# Nanobody designs against a putative pre-16S rRNA nuclease from Armatimonas

Target, possibly a single domain of the nuclease: MRLLGVDLGTKRIGIAVTDELGFGAYPRTTLARARSRAEDIAAILAWAEREAAEAIVIGLPLSFQGTKNDWTLHCERFAAALGESTALPIILQDEFLSSQEAQADLIAAGVSRKRRDAVIDQAAAVRILESYLKSQ

Starting nanobody: QVQLVETGGGLVQPGGSLKLSCAASGSVLSMRASGWYRQAPGKQRELVATMGGDGSTYSEDSVKGRFTISRDNAKNTVYLQMNSLKPEDTAVYYCNAIIKGNNYELYWGQGTQVTVSS

Predicted structure:
């Protein structure tokens, strides 16, 4: 089953995909956040169609529930709006890895800060998919 | 399989009250974030109120002070108490919820009609 992985950020959206058998996950792109949520959703759905995805896995940042953080509610609203705009199943995967781990690997590899920011978003989307696949 | 079913819609006069229910059935381990949305004829669906997994709530300005979202975790049911209803509140009301069965997934109800007219 081919899955589209989505890491929703404040400024960027990381996109990843699984293979058809769901064996592994691979980065695809980083989208800049658009002026409206509807435009962001359209871009995600265009990628889901391009990759022939059968479901969308979006990260839910549950690790910060100890504060009244509107970002969790924003992500939940985003997932709801995404699900309103497609018949594809919307799966929410608990965020389990920080960008810090991915960033440390890229710093060690000598990647520039601008390039690291883009790659970190895609790496987070890959790790969301990997976490989902392991939970199956 | 998990399903969400809304009840409690109907015809009511301006100034009246209704309480909508959204019950989850099936293999439900927990219910987290949930929300109520509405769609009037010829308009886009709009958010009305949400409740996060931590119990925090949001309401849109157009309904703030009149509508209250609540949840009964023992019954896996989300409510929308609607007071001081206006003709502008006439719409199909939909609930959604992030529910843990095997995975966390977003589910939508089929909608319930609320009509406010004299």
């Amino acid at each position: 089953m081919r899955l589209l992985g989505v890491d929703l950020g404040t400024k960027r959206i990381g996109i990843a995909v699984t293979d058809e058998l769901g064996f592994g996950a691979y980065p695809r792109t980083t989208l800049a956040r658009a002026r409206s949520r509807a435009e962001d959703i359209a871009a995600i759905l265009a990628w889901a169609e391009r990759e022939a995805a059968e479901a969308i896995v979006i990260g839910l940042p549950l690790s910060f529930q100890g504060t009244k953080n509107d970002w969790t509610l924003h992500c939940e609203r985003f997932a709801a709006a995404l699900g309103e705009s497609t018949a594809l199943p919307i799966i929410l995967q608990d965020e389990f890895l920080s960008s810090q781990e991915a960033q440390a690997d890229l710093i060690a590899a000598g990647v520039s800060r601008k390039r690291r920011d883009a790659v970190i978003d895609q790496a987070a989307a890959v790790r969301i998919l990997e976490s989902y696949l392991k939970s199956q | 399989q998990v399903q969400l079913v809304e009840t409690g819609g109907g015809l009511v006069q301006p100034g009246g009250s209704l309480k909508l229910s959204c019950a989850a059935s099936g293999s439900v381990l927990s219910m987290r974030a949930s929300g109520w949305y509405r769609q009037a004829p010829g308009k886009q669906r709009e958010l009305v109120a949400t409740m996060g997994g931590d119990g925090s709530t949001y309401s849109e300005d157009s309904v703030k002070g009149r509508f209250t979202i609540s949840r009964d975790n023992a019954k896996n049911t989300v409510y929308l108490q609607m007071n001081s209803l206006k003709p502008e509140d006439t719409a199909v009301y939909y609930c959604n919820a992030i529910i843990k069965g095997n995975n966390y997934e977003l589910y939508w109800g089929q909608g319930t009609q609320v009509t406010v007219s004299s």

The site spanned the target's helix from E76 to E84 and its strand from I90 to L92. The nanobody's CDR3 paired with that strand through backbone hydrogen bonds, while its framework residues R45 and W108 lay against target E84, R45 forming a salt bridge. Nanobody R32 reached the target's loop residue L62, and N103 hydrogen-bonded to target Q136.

All structures and binding effects described here were computed, not measured. Numbering is sequential along each chain, and every mutation belongs to the nanobody.

Round 1. Y104L replaced a CDR3 tyrosine that packed against target L92 and shared a backbone hydrogen bond with it. The predicted effect on binding was unfavorable, and the starting design remained the current lead. The variant could not be placed reliably, so the cause was unclear.

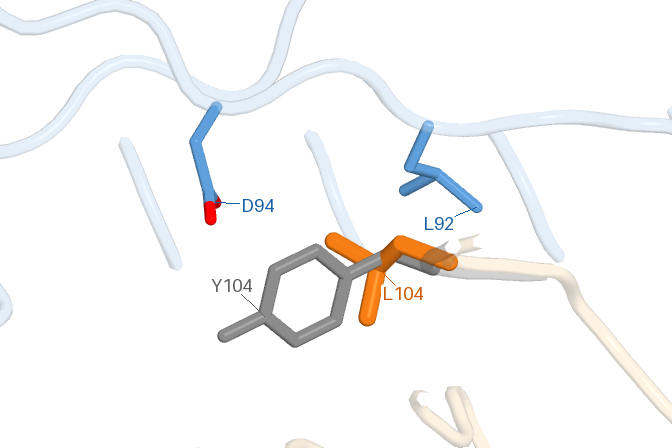
Y104L beside target L92 and D94, with the old side chain in gray, the new one in orange and target residues in blue. The close-ups each come from a single predicted structure, whose polar contacts are dashed; the text goes by what most predictions agree on, which may be fewer bonds.

Round 2. A33R+Y104L+E105V changed A33 in CDR1, which rested on target E76, along with Y104 on target L92 and E105 on target I91. Relative to the current lead, the predicted interaction was far stronger, and all three mutations were carried forward. R33 formed a salt bridge with target E76, L104 kept the tyrosine's contacts, and V105 only grazed the strand. The pose shifted, bringing nanobody Y37, E60 and N103 to target A80, R77 and Y132, respectively, while R32 left target L62. Since Y104L had fared worse alone, the gain probably depended on the new charge pair, on removing an acid beside a hydrophobic strand, or on both.

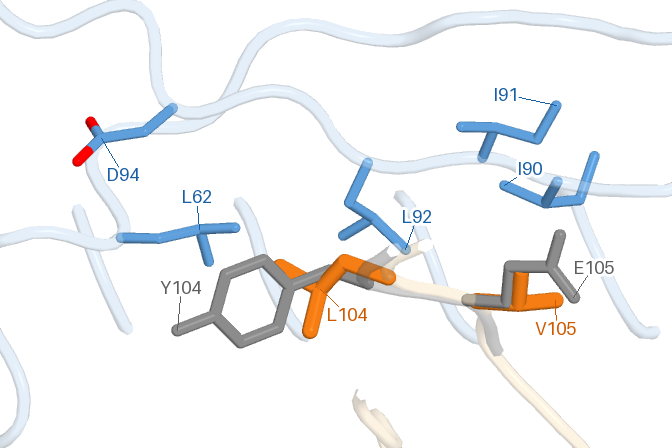
Y104L+E105V beside target L62, I90, I91, L92 and D94.

Round 3. R33A+S56N+T57I altered the arginine paired with target E76 and two CDR2 residues: S56, which brushed target Q65 to T67, and T57, which had no stable contact. The variant was expected to fall far short of the current lead in binding, and was dropped. No dependable pose emerged. Loss of the salt bridge was a plausible cause, though the CDR2 mutations could have contributed.

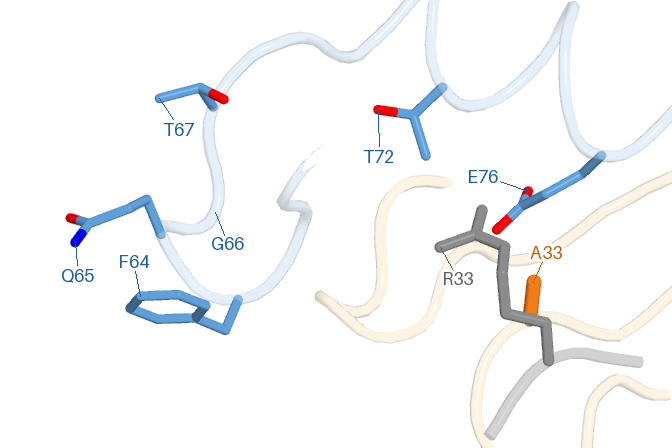
R33A beside target F64 to T67, T72 and E76.

Round 4. G52L added a side chain to a CDR2 glycine that lay in faint contact with target Q65. The modeled hold on the target became much looser, and G52 stayed. The binding position was uncertain, but leucine may have crowded the target's loop or disturbed a backbone shape that glycine permits.

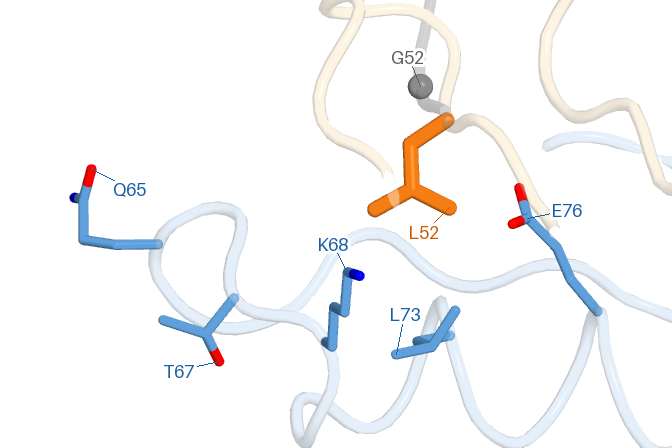
G52L beside target Q65, T67, K68, L73 and E76.

Round 5. V105F enlarged the CDR3 valine that skimmed target I90, I91 and L92. When it was modeled, the complex was strongly destabilized, and the valine was retained. There was no trustworthy pose to inspect. Because both neighbors of V105 hydrogen-bonded to the target's backbone, a bulky ring between them may have interfered with the strand pairing.

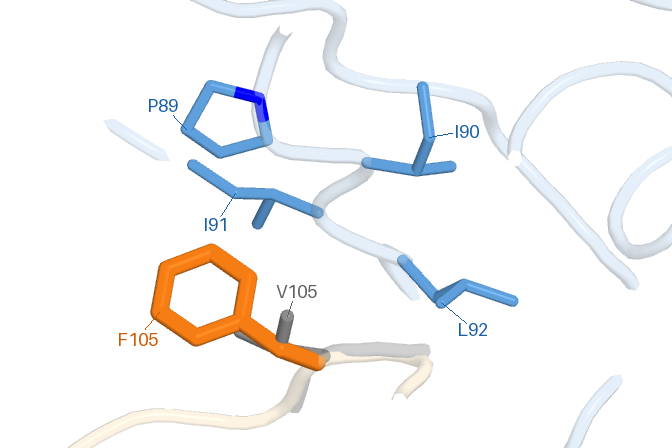
V105F, overlaid on the current lead's pose, beside target P89 to L92.

Round 6. L106Y replaced a CDR3 leucine that packed on target A79 and A80 and made a backbone hydrogen bond to target I90. Per the model, it probably impaired recognition severely, and it was set aside. The variant had no well-defined placement. Alanines let a partner approach a helix closely, and a long, rigid tyrosine may not have fitted the space leucine occupied.

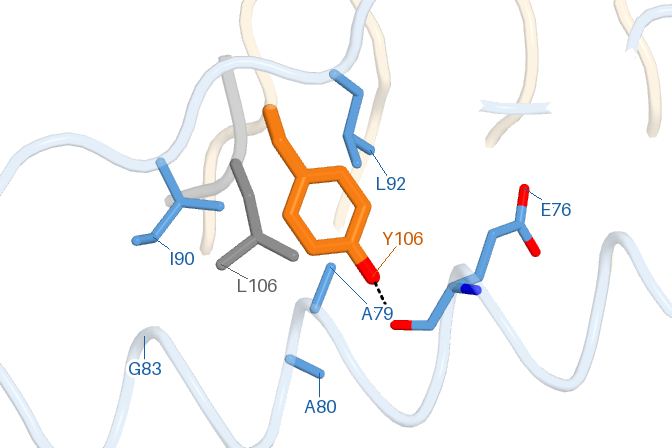
L106Y beside target E76, A79, A80, G83, I90 and L92.

Round 7. R33P+L104V+V105R changed the salt-bridge partner of target E76, the leucine on target L92 and the valine lightly touching the strand. The predicted effect was highly unfavorable, so the current lead stood. With no reliable pose, the causes could not be separated. Proline removed a positive charge and constrained CDR1, valine shortened the reach toward target L92, and arginine put a long, charged side chain by the hydrophobic strand.

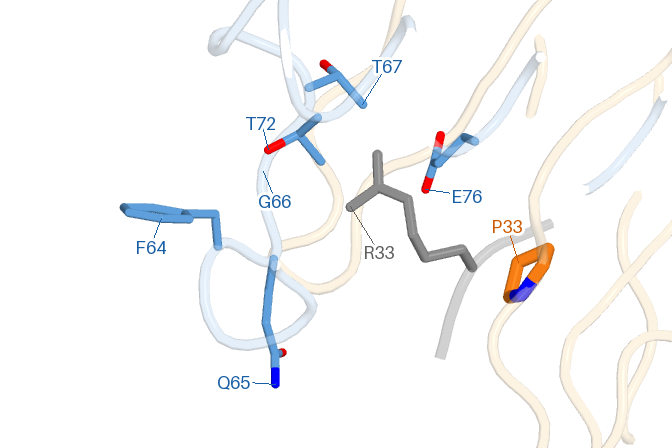
R33P, overlaid on the current lead's pose, beside target F64 to T67, T72 and E76.

Round 8. Y58R replaced a CDR2 tyrosine resting on target L73. It made the predicted interaction weaker than the current lead's and was not kept. R58 formed a salt bridge with target D70, and in the shifted pose nanobody I98 met target E76. However, framework Y37 and W108 lost their packing and hydrogen bond, respectively, with target A80, and framework L47 left target R77. The new charge pair apparently did not repay those losses.

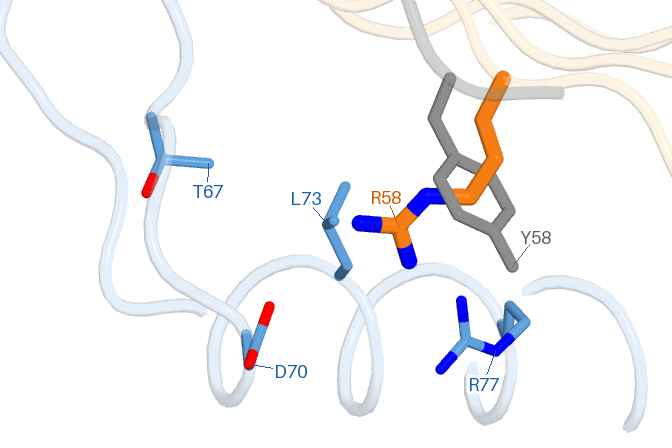
Y58R beside target T67, D70, L73 and R77.

Round 9. T50I+Y58T+N96M changed T50 in CDR2, which grazed target L73 and E76, Y58 on target L73, and N96 in CDR3, which just reached target A80. The variant was expected to roughly equal the current lead in binding and did not replace it. None of the new side chains made a lasting contact. As the pose moved, nanobody R32 paired with target D94 and I98 packed on target E76, while Y37, L47 and E60 lost contacts with target A80 and R77. Gains and losses seemed to cancel.

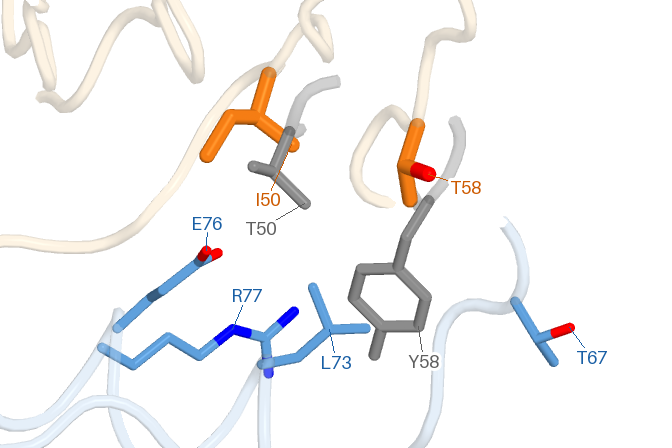
Y58T+T50I beside target T67, L73, E76 and R77.

Round 10. N96L changed only the asparagine at the edge of target A80. The modeled hold on the target became tighter, and this variant became the current lead. L96 packed against target A80; elsewhere, nanobody R33 and T50 met target F64, and Y37 hydrogen-bonded to target E76. A nonpolar side chain probably suited the alanine's methyl group better than an amide did. Shape or context may also have mattered, since methionine had made no such contact in round 9.

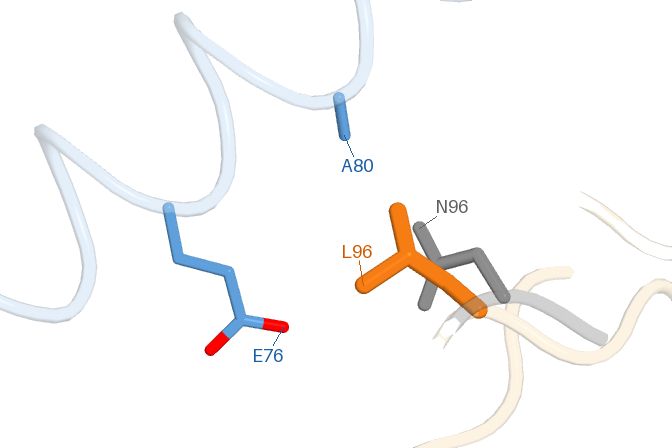
N96L beside target E76 and A80.

Round 11. R32Y+G53A+Y58I changed R32 in CDR1, now only marginally touching target D94, G53 in CDR2, which had no steady contact, and Y58, now lying across target G66, T67, K68 and L73. In the model the complex was stabilized, and all three mutations entered the current lead. Y32 packed on target L60, L62 and E76 and hydrogen-bonded to E76. I58 kept only target L73, and A53 stayed clear of the target. The pose shifted, adding packing by nanobody I98, L106 and W108 along the helix, while Y37 lost target E76 and A80 and R33 lost target F64. Y32 was the likeliest contributor, with a ring suited to the leucines and a hydroxyl suited to the acid, but it was never tested alone.

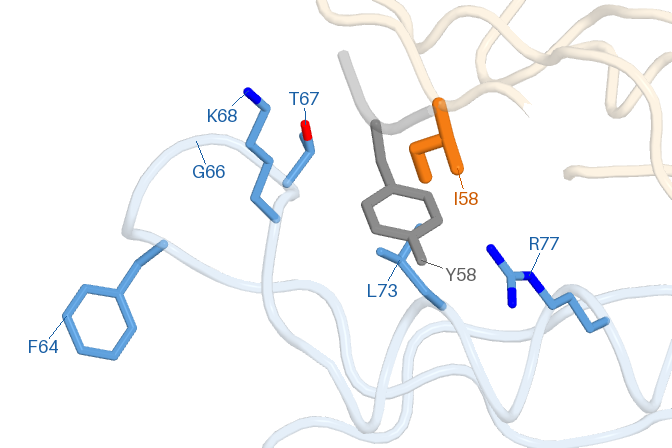
Y58I beside target F64, G66, T67, K68, L73 and R77.

Round 12. L106S shortened the leucine that now packed on target A79, A80 and I90 and still hydrogen-bonded to the I90 backbone. Per the model, recognition was probably much impaired, and L106 stayed. The pose was unresolved. Serine could in principle make the same backbone bond, which suggested that the leucine's nonpolar packing mattered in itself.

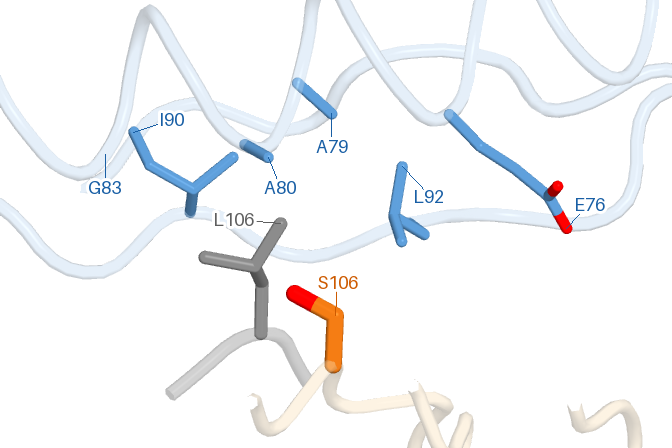
L106S beside target E76, A79, A80, G83, I90 and L92.

Round 13. R33A+T57I+L104Y changed the arginine bridging to target E76, the noncontacting T57 and the leucine on target L92. The predicted effect was strongly unfavorable, and the mutations were discarded. A33 only brushed target K68 and E76, and I57 found no partner. Y104 kept the L92 contacts and added packing on target L62, but nanobody Y32 lost both its hydrogen bond and its packing with target E76. The weakened grip on that glutamate was the probable cause.

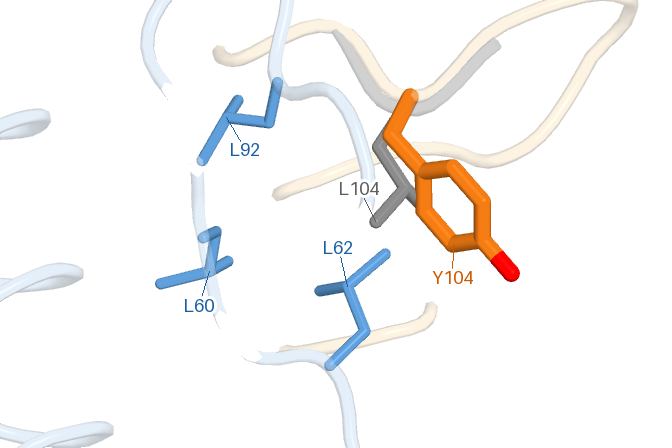
L104Y beside target L60, L62 and L92.

Round 14. L106F put an aromatic ring in place of the leucine lying on target A79, A80 and I90. Relative to the current lead, the predicted interaction was far weaker, and the leucine was kept. No credible pose was found. Together with tyrosine and serine, this suggested that the position needed leucine's size and shape as well as its hydrophobicity.

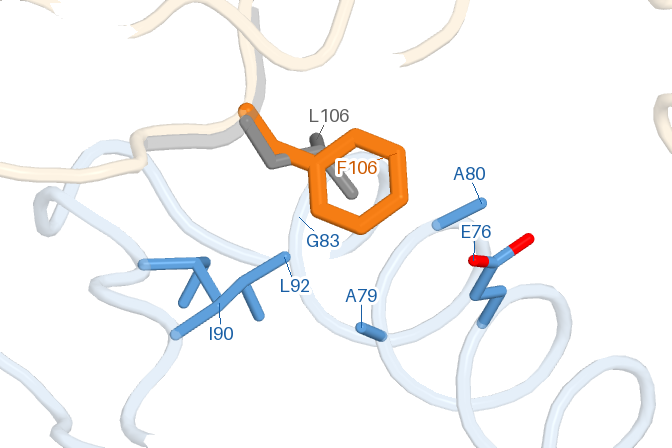
L106F beside target E76, A79, A80, G83, I90 and L92.

Round 15. R33A+A53G+L104Y changed the partners of target E76 and L92, along with the noncontacting A53. The variant was expected to bind far less well than the current lead, which remained in place. A33 again lost the salt bridge, and Y104 again reached target L62. Nanobody Y32 stopped packing on target L60 and E76, while D54 met target G66 and E60 paired with target R77. The R33A+L104Y pair shared with round 13 was the likely cause, perhaps through both the missing charge and crowding of Y32 by the larger Y104.

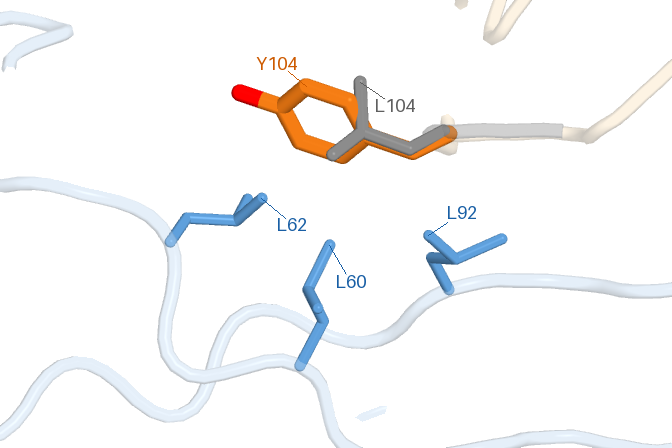
L104Y next to target L60, L62 and L92.

The best design came from round 11 and carried R32Y+A33R+G53A+Y58I+N96L+Y104L+E105V. It had a confidently modeled interface and was predicted to bind far better than the starting nanobody.

Final nanobody: QVQLVETGGGLVQPGGSLKLSCAASGSVLSMYRSGWYRQAPGKQRELVATMGADGSTISEDSVKGRFTISRDNAKNTVYLQMNSLKPEDTAVYYCLAIIKGNNLVLYWGQGTQVTVSS

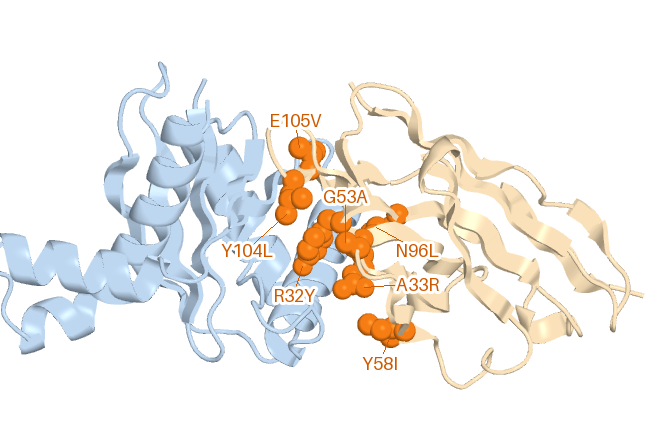
The whole final complex, with the target in pale blue, the nanobody in pale orange and side chains that differ from the start as orange spheres.

The predictions favored a binder that engaged target E76 with R33 for charge, Y32 for hydrogen bonding and I98 for packing, with Y32 also covering target L60 and L62. Every variant that gave up R33 fared far worse, although each carried other mutations too. Along the target's strand, they favored backbone pairing from L104 to target L92 and from L106 to target I90, with a compact valine between. Leucines at nanobody positions 96 and 106 suited the alanine-rich helix face, the choice best supported by single mutations. Around this core, nanobody I58 covered target L73, R45 paired with target E84, W108 lay over target A80, G83 and E84, and the polar N103 met target Y132, S135 and Q136.

The predictions argued against aromatic rings at nanobody positions 105 and 106, serine at 106, leucine at 52 and arginine at 58. They favored L104 only in combination with other mutations, so that leucine is best kept together with R33 and V105.